Engineer: The target is the probable Fe(2+)-trafficking protein from Coxiella burnetii: MTRRIICQKLGKEADALNYSPYPGELGERIYNHISEQAWQAWLSHQTMLINEYRLSLIDPKARQFLEQEMINFLFGTGSEKPAGYTSEKE

The starting minibinder is: SNSGRISKKFFEGLRWLHKRQMEVFEDVGASPELVREFERFMREIMAEARRKAKTMSDEEFLAEMEARFKKEFGKEKQVIQTFTLFLLYVQ

Modelled complex:
Amino acid sequence: MTRRIICQKLGKEADALNYSPYPGELGERIYNHISEQAWQAWLSHQTMLINEYRLSLIDPKARQFLEQEMINFLFGTGSEKPAGYTSEKE
Amino acid sequence: SNSGRISKKFFEGLRWLHKRQMEVFEDVGASPELVREFERFMREIMAEARRKAKTMSDEEFLAEMEARFKKEFGKEKQVIQTFTLFLLYVQ
């Protein structure tokens, strides 16, 4: 029986994740508040970001950017915000 | 930065990567061959990380691991997705 939650990203009831998809406190937050559907959407979005911005994942700034984007995508208001490492288009 | 030493967080990250990828394989019904290949890779990586724990930094080991990982699993989308999350975590 799949756990049902009010998905914070979708704003409605949806199927929860079976396991925490990321380590630590952030992983617990995702597990408790983000649906399987929203998590799959993030995974697709992450791939798109890597390809569009040609990110090299051995670059710490690229990894920092992606983690910030994960948080914003799942829990933010839906708009990008400047942070330490930013994806601002030039 | 590490002074040529692989961190405890990096080892925790490797253990998490193994466990999480096995969960994903179960969810998607991955072939037994892919599962065995991944487990062999992770056993090799863990052994190598232990051997090099005092002579390599996280950044140095990660670069070598990432190159090998992409060579072996670059066509496996879900494996790459989990690996990307590991990279985010161990930073």

Analyst: Every structure and verdict here comes from prediction rather than measurement.

Engineer: Binder Thr84, on helix 4, rests against the target's Gln46 and Leu57. Does T84I weaken or strengthen the association?

Analyst: It is predicted to do neither, so the starting design remains the incumbent. Isoleucine keeps both contacts and reaches target Ile50, without evident benefit.

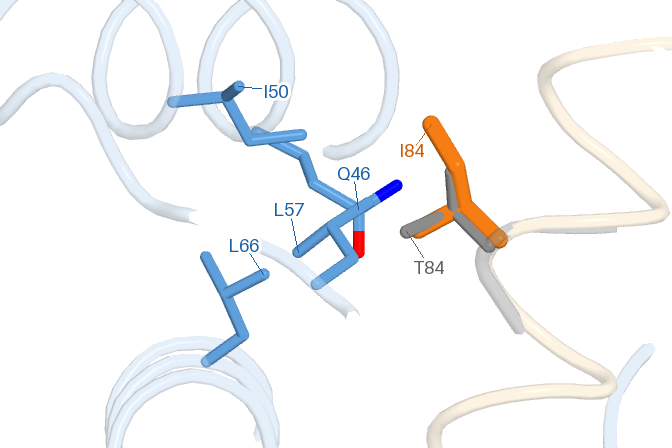
T84I beside target Gln46, Ile50 and Leu57, with the old side chain gray, the new one orange and target residues blue. These views use one predicted model apiece and draw its polar contacts as dashes; the text goes by what most predictions agree on, which may be fewer bonds.

Engineer: Is combining D27S, E66H and L87V favourable? Binder Asp27 on helix 1 grazes target Asn18 and Tyr19, Glu66 on helix 3 meets target Ile58, and Leu87 on helix 4 touches target Leu57 while its backbone hydrogen-bonds to Arg63.

Analyst: Yes, favourable as modelled, and this mutant becomes the incumbent. Ser27 has no lasting contact, His66 lies against target Leu57 and Ile58, and Val87 against target Leu57 and Arg63. Histidine may cover that hydrophobic patch better than glutamate, but no swap can be credited separately.

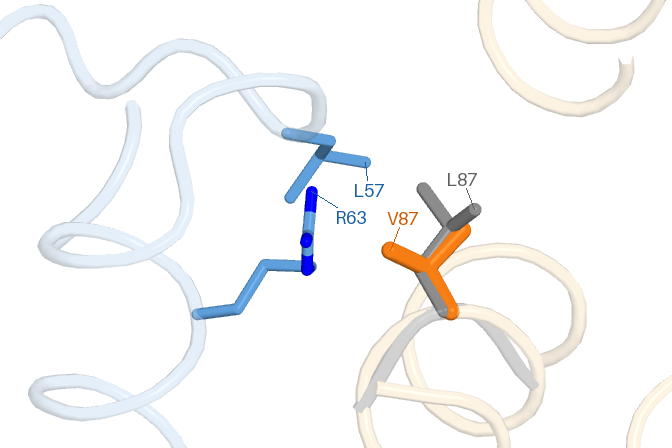
L87V beside target Leu57 and Arg63.

Engineer: Binder Leu88, on helix 4, nestles among target Tyr22, Arg63, Leu66 and Glu67. How would binding shift with L88Y?

Analyst: It is predicted to weaken, so leucine stays. Tyr88 only brushes target Arg63, the binder shifts, and its Trp16 leaves target Tyr22 and Pro23. The rigid ring probably fits poorly in leucine's place.

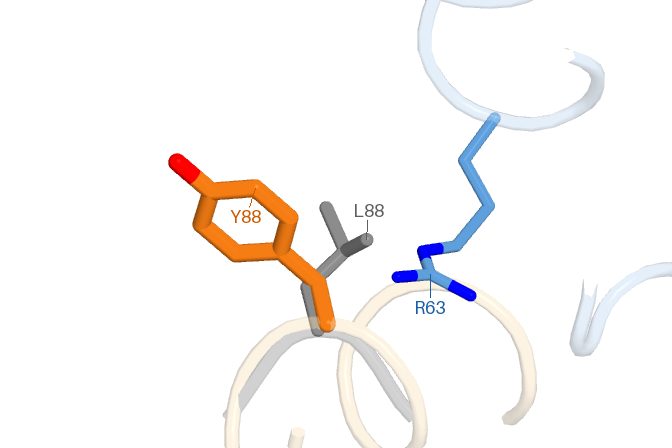
L88Y near target Arg63, with the old binder overlaid on the new pose.

Engineer: Binder Lys70, on helix 3, has no consistent target partner. Does K70M weaken or strengthen binding?

Analyst: It strengthens predicted binding and joins the incumbent. Met70 also lacks a steady partner, although binder Leu62 now meets target Arg63. The contacts offer no clear explanation.

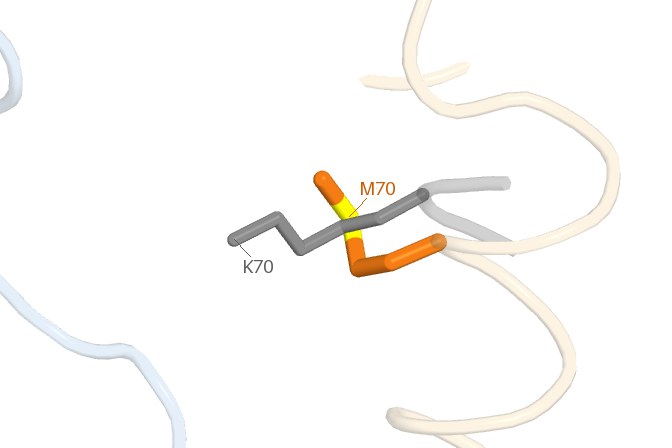
K70M, with no target residue close enough to draw.

Engineer: Is T84I favourable on this incumbent, where threonine still touches target Gln46 and Leu57?

Analyst: No, it is predicted to be strongly unfavourable and is dropped. Isoleucine again adds target Ile50, but binder Val87 loses target Leu57. Since the swap was neutral earlier, its effect seems to depend on the surrounding binder residues.

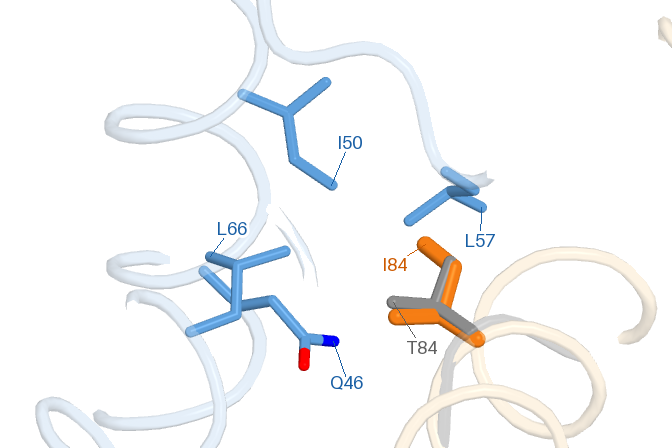
T84I among target Gln46, Ile50, Leu57 and Leu66.

Engineer: How would binding shift with T84I, L85M and Q91N together? Next to Thr84, binder Leu85 contacts target Tyr22, Trp39 and Leu43. The binder's terminal Gln91 hydrogen-bonds to target Glu67 and the backbone of Arg63 and Gln64.

Analyst: It is expected to weaken greatly, so the incumbent stands. Ile84 loses target Gln46, Met85 loses target Leu43, and the shorter Asn91 keeps the Glu67 bond but not the backbone bonds. T84I alone is already costly, leaving the others' share unclear.

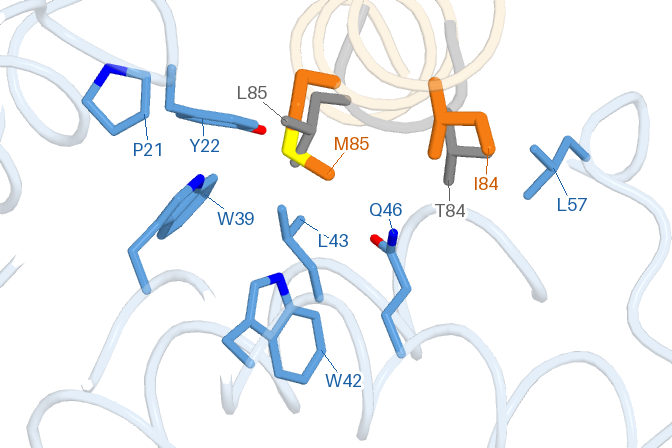
L85M and T84I with target Tyr22, Trp39, Leu43, Gln46 and Leu57.

Engineer: Do L85M and Q91N weaken or strengthen binding alongside Y89F? Binder Tyr89, on helix 4, lies against target Tyr22 and Pro23, with its backbone bonded to Tyr22.

Analyst: The trio weakens it in the model and is set aside. Phe89 preserves those contacts and adds target Gly24. Met85 again misses target Leu43 and Asn91 the backbone bonds, either of which might contribute.

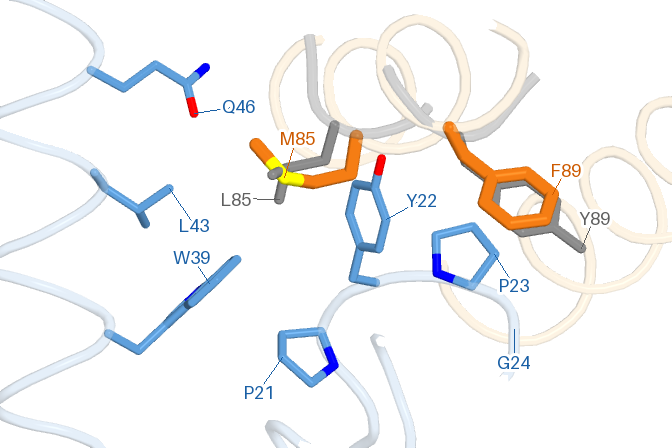
L85M and Y89F with target Tyr22, Pro23, Gly24, Trp39 and Leu43.

Engineer: Is Q91Y favourable by itself, replacing the glutamine bonded to target Arg63, Gln64 and Glu67?

Analyst: No, predicted binding is far weaker, and glutamine stays. Tyr91 leans on target Pro60 and Arg63 without those hydrogen bonds, suggesting that ring packing cannot replace them in this pose.

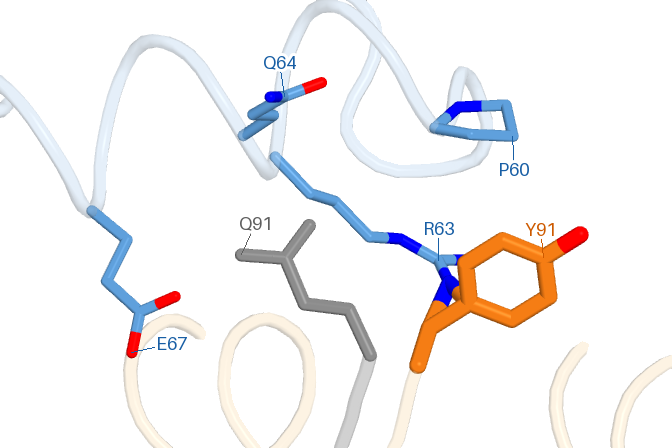
Q91Y with target Pro60, Arg63, Gln64 and Glu67.

Engineer: How would binding respond to R20M, T84V and L85V? Binder Arg20, on helix 1, touches target Tyr19, while Thr84 and Leu85 cover target Gln46, Leu57, Tyr22, Trp39 and Leu43.

Analyst: It is computed to weaken, so none is kept. The binder sits differently, with Met20 lacking a stable partner, Val84 on target Leu57, and Val85 on target Tyr22 and Pro23. The short, branched valines may fit poorly, but the three effects cannot be separated.

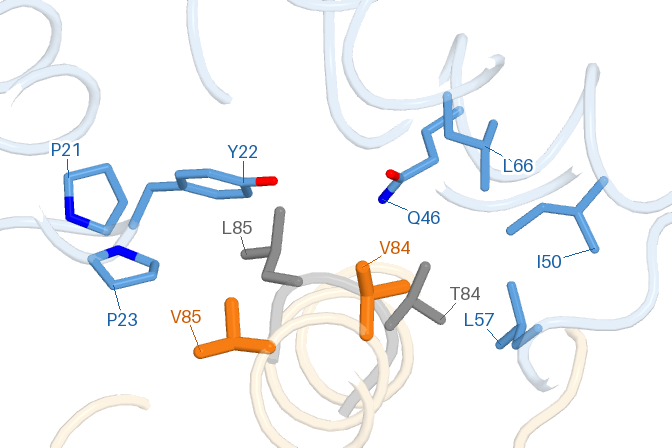
L85V and T84V with target Tyr22, Pro23, Gln46 and Leu57.

Engineer: Does T84I with L88R weaken or strengthen the association? Binder Thr84 touches target Gln46 and Leu57, and Leu88 touches target Tyr22, Arg63 and Leu66.

Analyst: It strengthens the modelled association, giving a new incumbent with a shifted pose. Arg88 hydrogen-bonds to target Tyr22 and forms a salt bridge with Glu67, while Ile84 meets target Leu57 and Arg63. Because T84I alone hurts the same background, arginine appears to make the difference, plausibly through those polar bonds. L88R alone is untested.

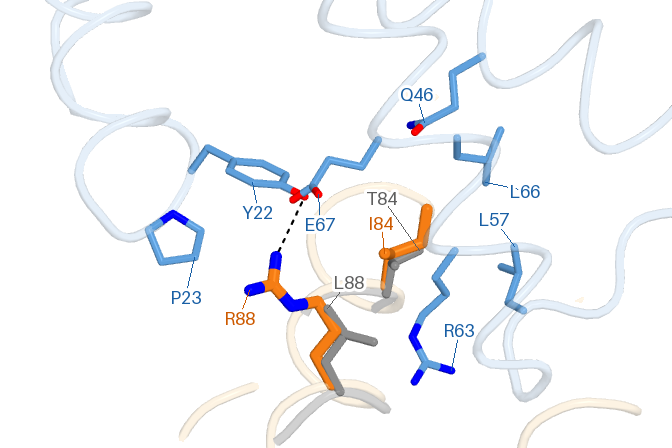
L88R and T84I with target Tyr22, Leu57, Arg63 and Glu67, the old binder overlaid on the new pose.

Engineer: Binder Gln78, on helix 4, hydrogen-bonds to target Gln40. Is Q78L favourable?

Analyst: It is predicted to be neutral and is not adopted. Leucine only skims target Gln40 and Leu43, so the lost bond probably contributes little.

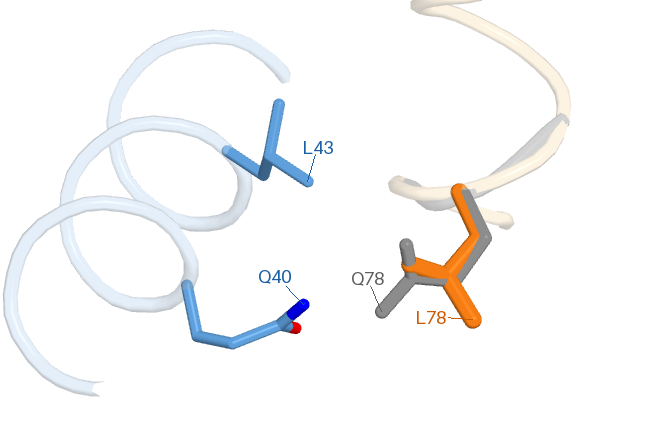
Q78L beside target Gln40 and Leu43.

Engineer: How would binding shift with Q78E and Q91N? Binder Gln78 bonds to target Gln40, and Gln91 now bonds to target Arg63 and the Ile58 backbone.

Analyst: No real shift is predicted, and the incumbent holds. Glu78 keeps the Gln40 bond, while Asn91 hardly reaches Arg63. The terminal hydrogen bonds seem less important in this pose.

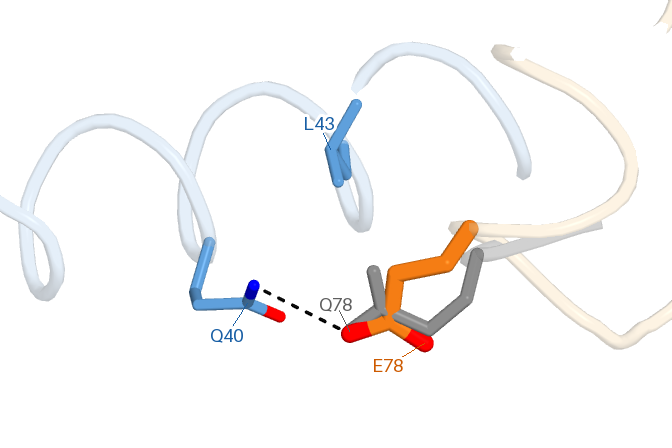
Q78E beside target Gln40 and Leu43.

Engineer: Binder Lys77, on helix 4, hydrogen-bonds to target Gln40 and Ser44 and lies along Leu43. Does K77P weaken or strengthen binding?

Analyst: Neither, by prediction, so lysine remains. Proline retains only the Leu43 contact. It may be tolerated because it sits near the start of the helix, where proline is least disruptive.

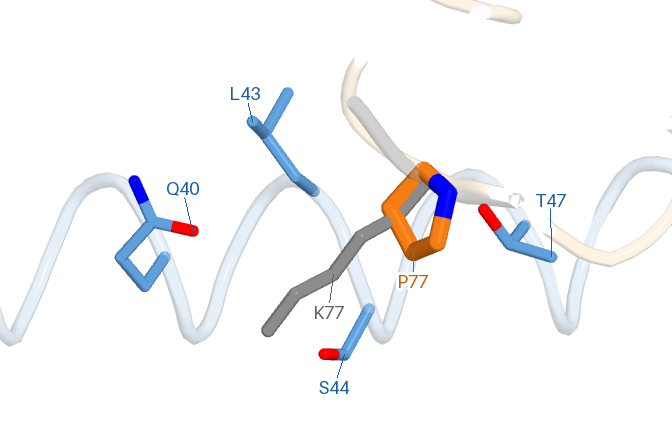
K77P with target Gln40, Leu43, Ser44 and Thr47.

Engineer: Binder Val87 now contacts target Ile58 and Arg63. Is the reversal V87L favourable?

Analyst: It is neutral in the model, and valine stays. Leucine meets target Leu57 and Arg63, while binder His66 loses target Ser56 and Leu57. The gains and losses may cancel.

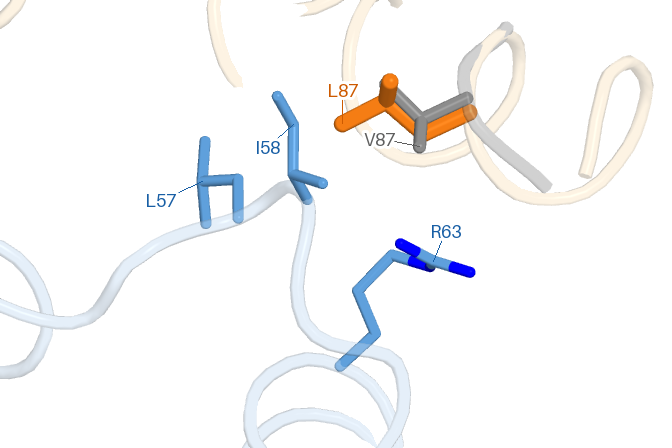
V87L with target Leu57, Ile58 and Arg63.

Engineer: What would K77N with I84Q do to binding? Binder Lys77 engages target Gln40, Leu43 and Ser44, and Ile84 rests on target Leu57 and Arg63.

Analyst: They are expected to weaken it, and both are dropped. Asn77 touches target Leu43 and bonds to Thr47. Gln84 bonds to target Gln46 and keeps Arg63, but binder residues 66, 70 and 84 all lose target Leu57. Uncovering that leucine may outweigh the new hydrogen bonds, though neither swap is isolated.

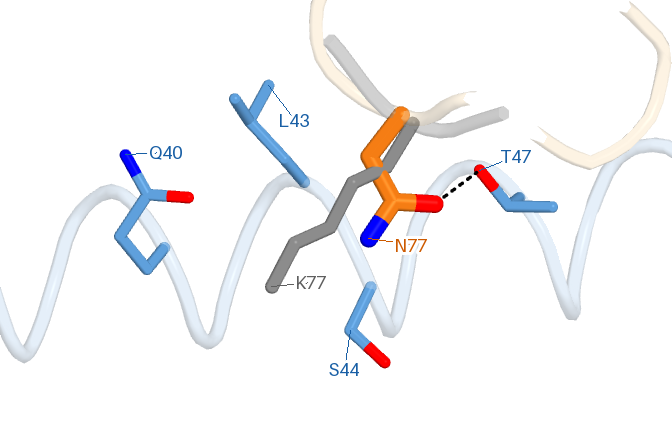
K77N with target Gln40, Leu43, Ser44 and Thr47.

Engineer: Binder Ile80, on helix 4, touches target Thr47. Does I80W weaken or strengthen binding?

Analyst: It does neither in the prediction, so isoleucine stays. Tryptophan spans target Thr47, Ile50 and Leu57, but binder Met70 loses that leucine. The larger ring may simply redistribute the packing.

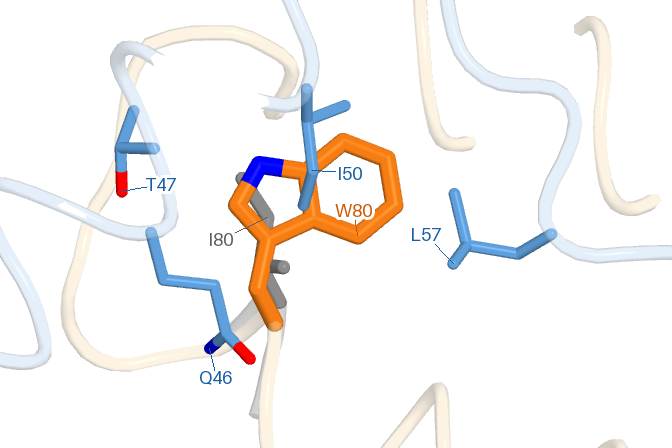
I80W with target Thr47, Ile50 and Leu57.

Engineer: Is A63L with H66Y favourable? On binder helix 3, Ala63 grazes target Ile58, while His66 covers target Ser56, Leu57 and Ile58 and bonds to the Leu57 backbone.

Analyst: The mutant is computed to be neutral and is not kept. Tyr66 reproduces histidine's contacts and Leu63 settles against target Ile58. Losses elsewhere, including binder Met70's contact with target Leu57, may offset that gain.

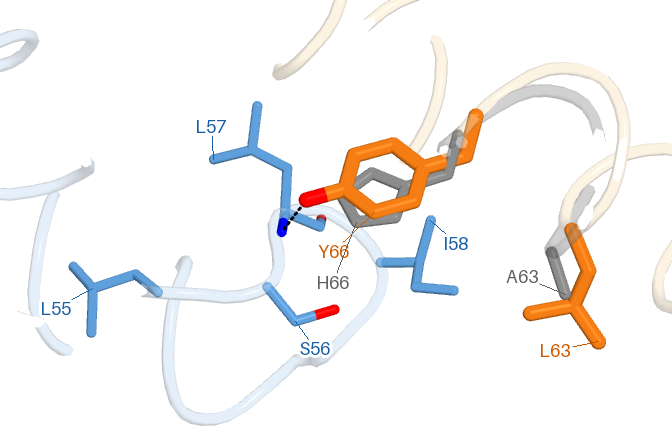
H66Y and A63L with target Ser56, Leu57 and Ile58.

Engineer: How would binding shift with S27V, K77L and Q81F? Binder Ser27 now touches target Tyr19, and Lys77 bonds to target Gln40 and Ser44. Binder Gln81, on helix 4, contacts target Trp39 and Leu43 and bonds to Gln46.

Analyst: It is predicted to weaken sharply, so the incumbent stays. The mutant cannot be placed reliably on the target, leaving no contacts to explain the drop. All three swaps remove polar groups, but none can be singled out.

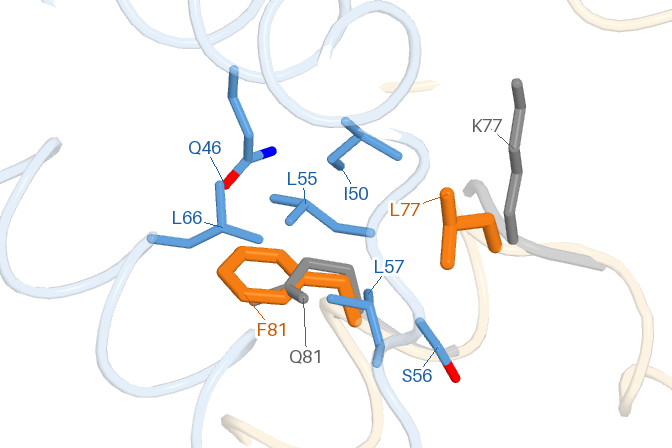
K77L and Q81F with target Gln46, Ile50 and Leu57, the old binder overlaid on the new pose.

Engineer: Which design ranks highest overall?

Analyst: The one carrying D27S, E66H, K70M, T84I, L87V and L88R. It has a confidently modelled interface and is predicted to bind far better than the start: SNSGRISKKFFEGLRWLHKRQMEVFESVGASPELVREFERFMREIMAEARRKAKTMSDEEFLAEMHARFMKEFGKEKQVIQTFILFVRYVQ

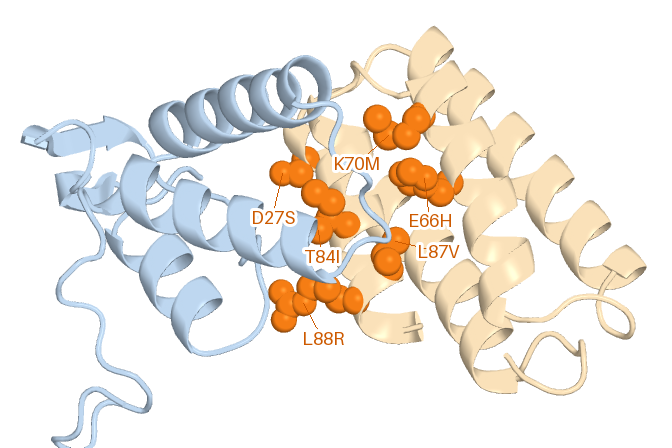
The final complex, with the target pale blue, the binder pale orange and side chains that differ from the start as orange spheres.

Engineer: What does this target want from a binder?

Analyst: The predictions favour an interface carried by helix 4, supported by helix 3 and by helix 1 near target Tyr19. They favour covering target Leu57 and Ile58 with a ring such as histidine or tyrosine at binder position 66 and hydrophobic side chains at 70, 84 and 87. Binder Arg88 supplies a long, positive partner for target Tyr22 and Glu67. The best design also retains Leu85 against target Tyr22 and Gln81 bonded to target Gln46, though neither is varied alone. Binder positions 77, 78 and 80 tolerate some change.

The predictions argue against tyrosine at 88 or 91, at least in the earlier pose, and against combinations that uncover target Leu57. They favour binder Ile84 only in company with Arg88.